User: The target is a ubiquitin-like domain-containing protein from Halobacteria.

Target sequence: MGERIHVEGTEVPVESGTTVQQLKERLGRDDGELATYEENGEVKVLGDRDIVADAVPEETNIILTDINT

Starting binder: SEEEILKRYRKAQEKVFKSKEPEKYKKELKEILSKVESVEAAEKVKNVFGSVINEEKEKMGKEGKEKEWKEKAALLYNIYKAWLNEFKARQ

This is the structural model for those sequences.
Amino acid sequence: MGERIHVEGTEVPVESGTTVQQLKERLGRDDGELATYEENGEVKVLGDRDIVADAVPEETNIILTDINT
Amino acid sequence: SEEEILKRYRKAQEKVFKSKEPEKYKKELKEILSKVESVEAAEKVKNVFGSVINEEKEKMGKEGKEKEWKEKAALLYNIYKAWLNEFKARQ
Repeated sequence: MGERIHVEGTEVPVESGTTVQQLKERLGRDDGELATYEENGEVKVLGDRDIVADAVPEETNIILTDINT
Repeated sequence: SEEEILKRYRKAQEKVFKSKEPEKYKKELKEILSKVESVEAAEKVKNVFGSVINEEKEKMGKEGKEKEWKEKAALLYNIYKAWLNEFKARQ
């Protein structure tokens, strides 16, 4: 069973054990991109080893930002 | 000077990661970024931001301090992003 989250506005179903790194890989994104979400008006950072379904509630929008040089 | 602004920005970020009171550097970071005037300098700010974030991710990850890294990276990202939005609005 999975969780429904959004990545840059696009709905992405996520299985309960999926890490942020695995999410980036599935979406073809650079593993160096910074993953963030907003909680109570503040931006929070996700680590690559965070399990998405544990770290954010359903319907959370995750933003991936290119910070590579 | 542009080079001095970038050096100050890098050092201030590094201080955040080494500090037990990272919030005390918010004003210094905002002041440094406020001095950026050109698009070319702003692109270099992005590079410095990303470089420090990634360097500390590796260092602190190896030390088992990922939670601390996330909190400090979020502080720096919030300041950087707010500045970037304001900078772009002035262009």

All structures and binding outcomes here are computed predictions, not laboratory measurements.

If the binder takes the substitution p.Lys70His, what happens to binding?

Model: Predicted binding decreases sharply, so the starting design remains the baseline. Lys70, on binder helix 4, lies against target Val45 and Leu46 and forms a salt bridge with Asp50. Histidine trades all that for packing and a backbone hydrogen bond at target Gly47, while binder Trp69 and Asn78 each lose an interaction. A rigid ring may follow this target strand less well than a flexible chain.

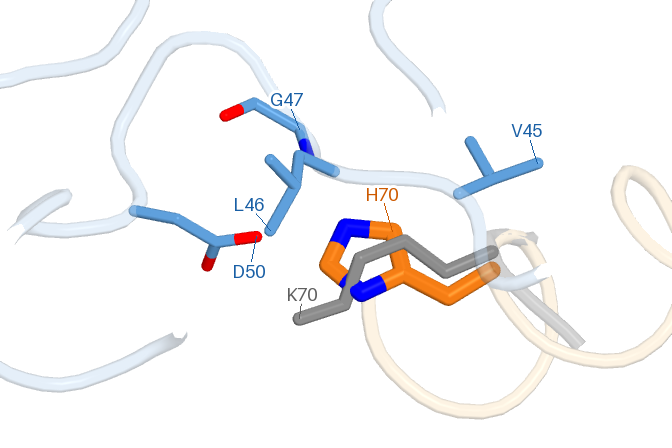
Close-up of p.Lys70His, with the old side chain gray, the new one orange, and target Val45, Leu46, Gly47 and Asp50 blue. Only one of the repeated predictions is pictured each time, with dashes for its possible hydrogen bonds; the description keeps to bonds found in a majority of the models.

User: Does p.Phe49Gln with p.Ala74Ile leave affinity intact?

Model: No, predicted affinity drops steeply. In the baseline, Phe49 on binder helix 3 meets target Ile67, and Ala74 on helix 4 meets target Val45. The variant cannot be placed reliably on the target, so its contacts are unknown and neither substitution can be singled out.

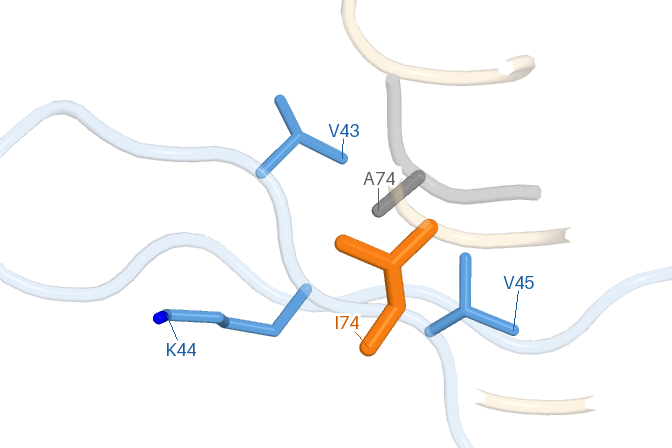
Close-up of p.Ala74Ile with target Val43, Lys44 and Val45.

User: How would binding shift with p.Asn47Ile?

Model: It is predicted to weaken. Asn47 on binder helix 3 rests against target Thr69, which isoleucine only grazes. A branched, nonpolar side chain may be a poorer match for this polar end of the target.

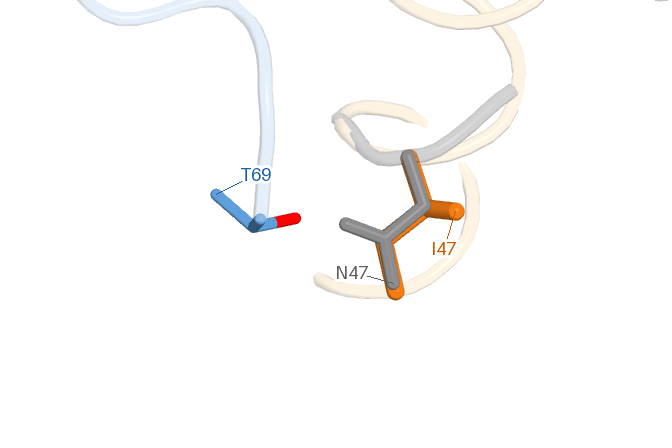
Close-up of p.Asn47Ile with target Thr69.

User: Suppose p.Lys57Arg and p.Ala74Lys go in together. What happens?

Model: Computed binding decreases greatly. Binder Arg57, like the lysine before it, pairs with target Asp48 and sits near the positive Lys24. Binder Lys74 gives up target Val45 for a salt bridge with Glu42, but also approaches the like charge of Lys44. The contacts change more at position 74, though this step does not separate the two effects.

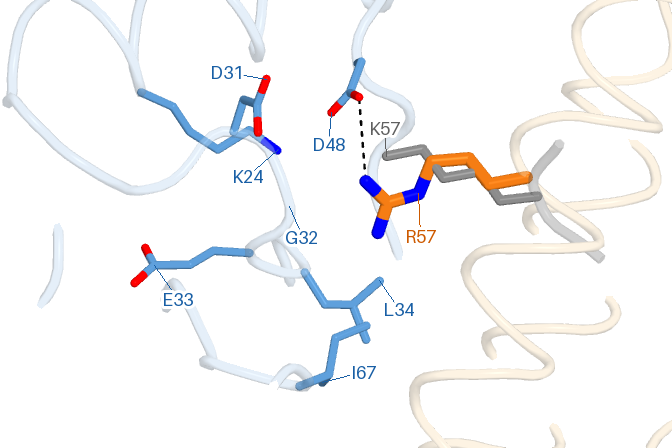
Close-up of p.Lys57Arg with target residues including Lys24, Asp31 and Asp48.

User: Does affinity survive p.Phe49Tyr?

Model: Yes, predicted affinity is about the same, and the baseline keeps phenylalanine. Either ring lies against target Ile67. Binder Tyr77 and Asn78 lose their hydrogen bonds to target Thr65 and Val43, at little apparent net cost.

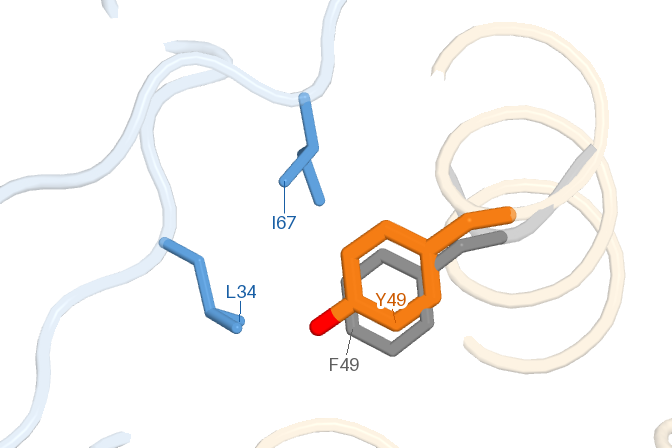
Close-up of p.Phe49Tyr with target Leu34 and Ile67.

User: How would binding respond to p.Lys46Phe?

Model: It is predicted to strengthen, and this becomes the baseline. Lys46 on binder helix 3 forms a salt bridge with target Asp66, whereas phenylalanine settles against Thr65 and Ile67. Covering nonpolar surface plausibly pays more than an ion pair that competes with water. The binder's neighboring contacts shift too: Phe49 leaves target Ile67, while Asn54 gains packing and a backbone hydrogen bond there.

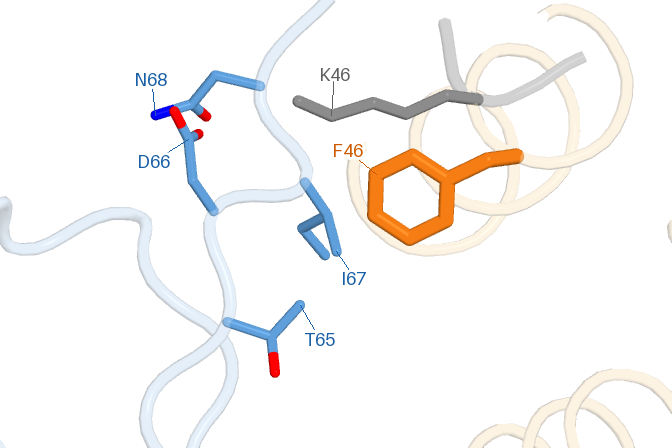
Close-up of p.Lys46Phe with target Thr65, Asp66, Ile67 and Asn68.

User: What happens if p.Glu40Lys is added?

Model: Modelled binding stays put, and so does the baseline. Neither side chain at this helix 3 position makes lasting contact with the target, which probably explains why reversing the charge matters little.

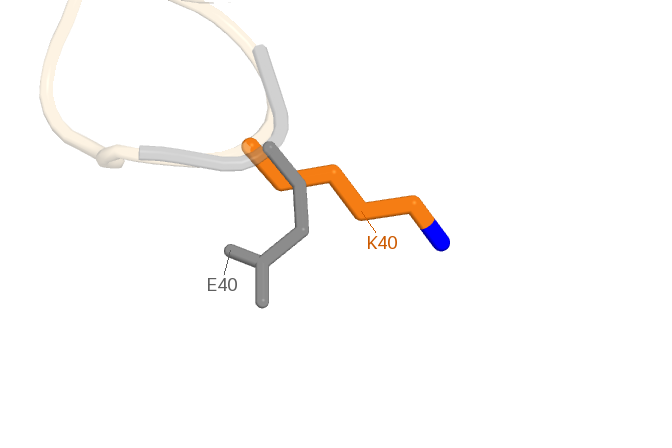
Close-up of p.Glu40Lys, with no target residue near enough to draw.

User: Does p.Val39Leu leave affinity intact?

Model: Yes, expected affinity is essentially unchanged, and valine stays. This neighboring binder position has no stable hold on the target with either residue.

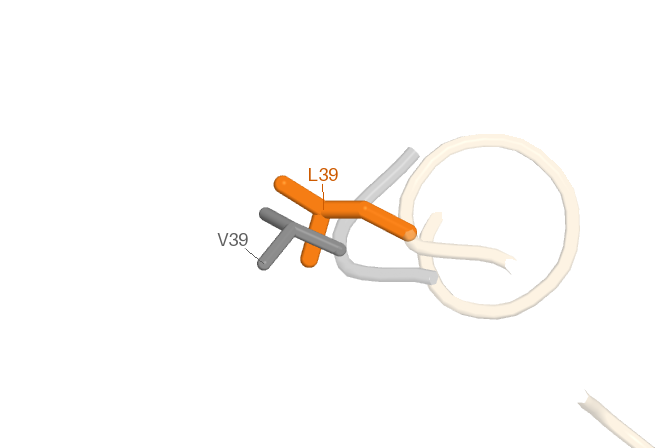
Close-up of p.Val39Leu, with no target residue within drawing range.

User: How would binding shift if the binder took on p.Ala74Trp?

Model: It is predicted to weaken severely. The methyl group of binder Ala74 fits against target Val45, but with tryptophan no dependable bound arrangement emerges. The likely reason is too little room between helix and strand for a large ring.

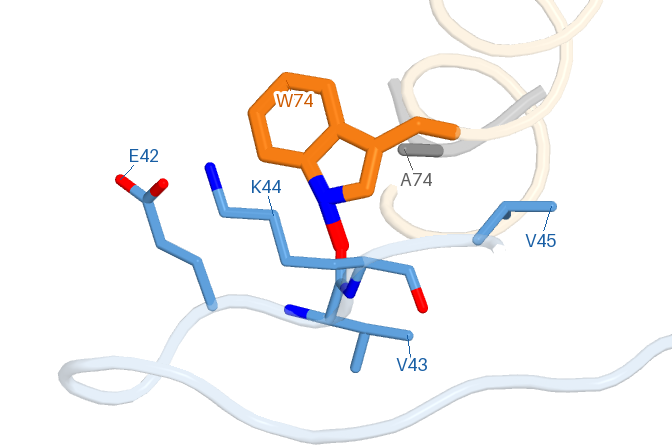
Close-up of p.Ala74Trp with target Glu42, Val43, Lys44 and Val45.

User: Say the next step introduces p.Lys81Leu. What happens to binding?

Model: Predicted binding increases, and Leu81 joins Phe46 in the baseline. Lys81 on binder helix 4 forms a salt bridge with target Glu38, while leucine merely brushes Val43. Binder Phe46 also loses touch with target Thr65, and binder Asn54 loses its hydrogen bond. These contacts do not explain the gain.

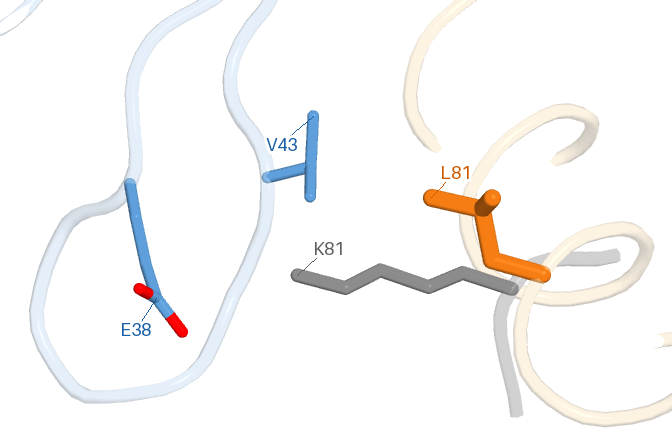
Close-up of p.Lys81Leu with target Glu38 and Val43.

User: Is affinity preserved with p.Trp69Phe and p.Lys70Ile together?

Model: No, computed affinity drops. Trp69 on binder helix 4 covers target Leu34 and Val45, and the smaller phenylalanine holds neither. Binder Ile70 keeps target Val45 and Gly47 but loses Leu46 and Asp50. Thinner coverage of these strands may be responsible, through either substitution or both.

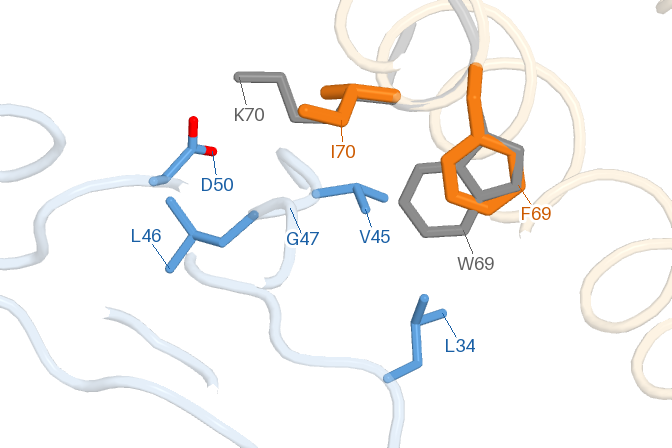
Close-up of p.Trp69Phe and p.Lys70Ile with target Leu34, Val45, Leu46, Gly47 and Asp50.

User: Which way would p.Ala73Pro move binding?

Model: It is expected to weaken. Binder Ala73 sits against target Val45, which proline hardly reaches, and binder Trp69 slips off target Leu34. Proline lacks the backbone NH that helical hydrogen bonding needs, so it may distort helix 4.

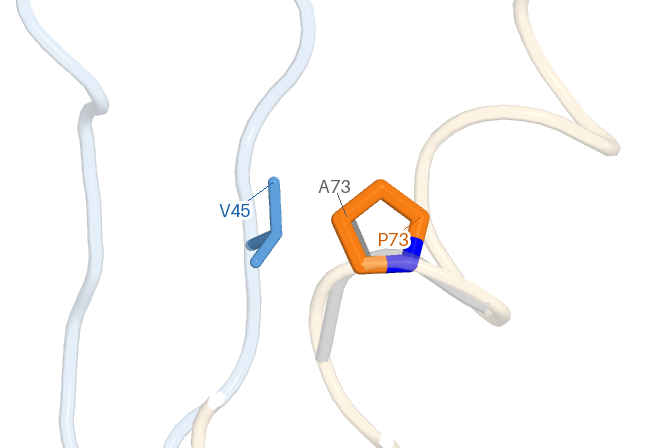
Close-up of p.Ala73Pro with target Val45.

User: What happens on introducing p.Ala74Tyr?

Model: Predicted binding decreases sharply. Where alanine touches only target Val45, tyrosine spreads across Val43, Lys44 and Val45 and hydrogen-bonds to Glu42. However, binder Asn78 no longer rests on target Val43. Despite the added contacts, the bulk probably disturbs how helix 4 is seated.

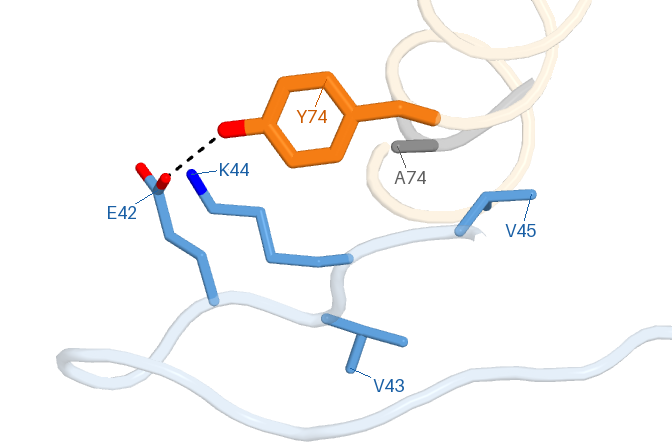
Close-up of p.Ala74Tyr with target Glu42, Val43, Lys44 and Val45.

User: Does p.Phe46Ala with p.Glu66Pro leave affinity intact?

Model: No, modelled affinity falls. In the baseline, binder Phe46 lies against target Asp66 and Ile67, while Glu66 on binder helix 4 touches target Gly47 and hydrogen-bonds to the Asp48 backbone. Neither replacement keeps a steady contact, so either could contribute.

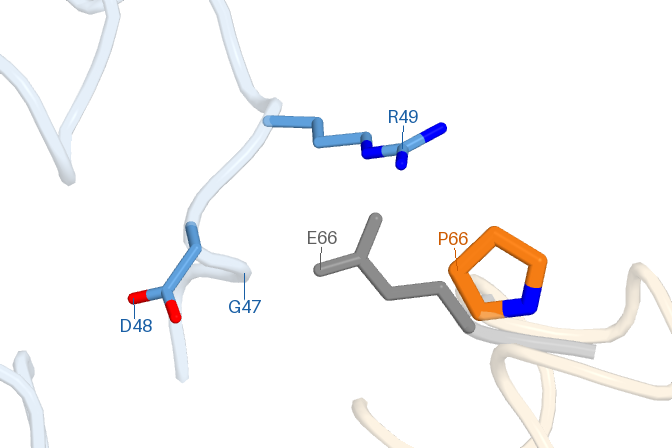
Close-up of p.Glu66Pro with target Gly47, Asp48 and Arg49.

User: How would binding shift with p.Asn54Leu and p.Lys70Glu?

Model: It is predicted to strengthen, and both enter the baseline. On binder helix 3, Asn54 touches only target Ile67, whereas leucine also reaches Gly32 and Asn68. Binder Glu70 keeps lysine's packing along target Val45, Leu46 and Gly47 and adds a hydrogen bond to the Gly47 backbone, although Asp50 is now a like charge. The new contacts may outweigh the lost salt bridge, but the gain can only be credited to the pair.

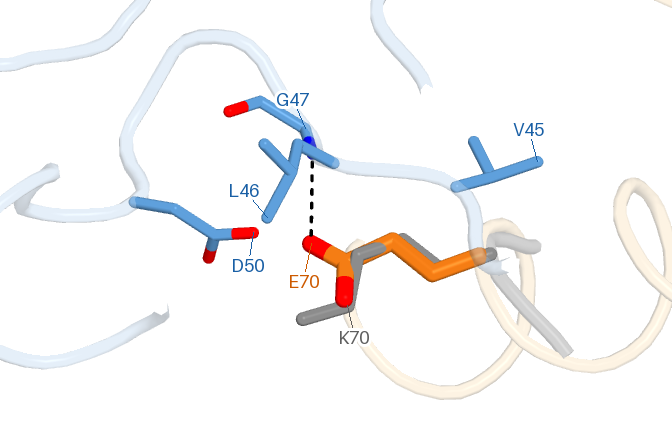
Close-up of p.Lys70Glu with target Val45, Leu46, Gly47 and Asp50.

User: If p.Glu66Ala goes in, what happens?

Model: Computed binding stays about level, and the baseline retains Glu66. Alanine loses the packing and backbone hydrogen bonds along the target loop from Gly47 to Arg49, but also removes a negative charge near Asp50, so the effects may cancel. This hints that the earlier loss with p.Phe46Ala and p.Glu66Pro owes more to the missing ring or to proline itself.

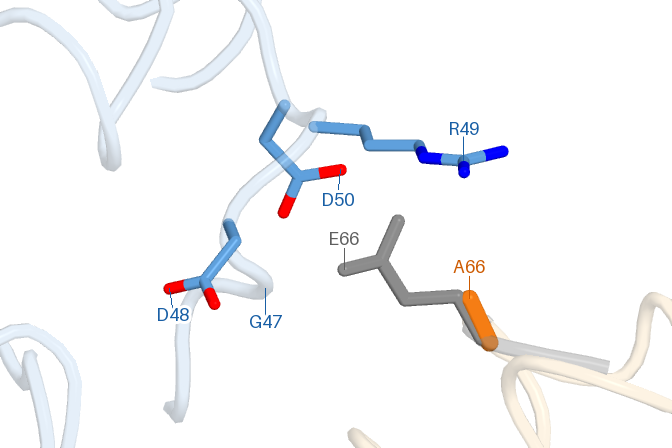
Close-up of p.Glu66Ala with target Gly47, Asp48, Arg49 and Asp50.

User: Does affinity hold with p.Asn54Leu's position changed again, as p.Leu54Tyr, alongside p.Ala74Tyr?

Model: No, predicted affinity drops steeply. Binder Leu54 normally meets target Gly32, Ile67 and Asn68, and binder Ala74 meets Val45, but the variant yields no trustworthy complex. Tyr74 is already very costly alone, so the effect of Tyr54 remains unknown.

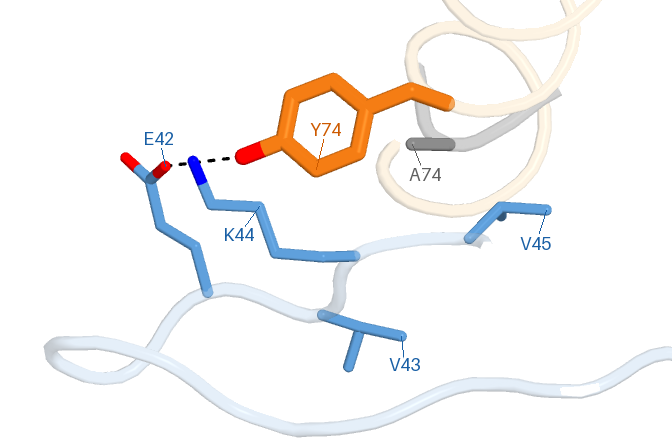
Close-up of p.Ala74Tyr with target Glu42 through Val45.

User: Which design is best overall, and what does this target want from a binder?

Model: The best carries p.Lys46Phe, p.Asn54Leu, p.Lys70Glu and p.Lys81Leu. It is predicted to bind far better than the start, with a confidently modelled interface.

Final binder: SEEEILKRYRKAQEKVFKSKEPEKYKKELKEILSKVESVEAAEKVFNVFGSVILEEKEKMGKEGKEKEWEEKAALLYNIYLAWLNEFKARQ

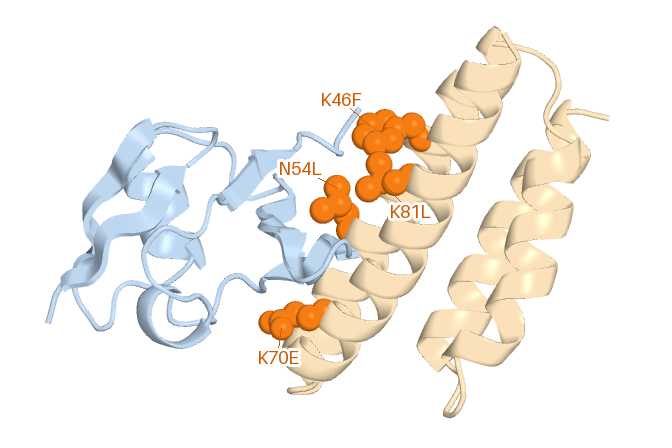
The whole final complex, with the target pale blue, the binder pale orange and side chains that differ from the start as orange spheres.

The predictions favor covering two nonpolar areas of the target. Binder helix 3 surrounds target Ile67 with hydrophobic Phe46, Ile53 and Leu54. Beside them, asparagine suits position 47 better than isoleucine, and Lys57 pairs with target Asp48.

Binder helix 4 covers target Leu34, Val43 and Val45, using large aromatics at Trp69 and Tyr77 and small alanines at 73 and 74, while Asn78 hydrogen-bonds to the Val43 backbone. Binder position 70 appears to need a flexible chain that reaches target Leu46, with either charge workable. Leucine is favored over lysine at 81, for unclear reasons.

Above all, the predictions argue against bulk at binder position 74 and histidine at 70. They also disfavor proline at 73, and the paired substitutions that shrink the rings at 46 or 69. Extra contacts alone do not ensure better predicted binding to this target.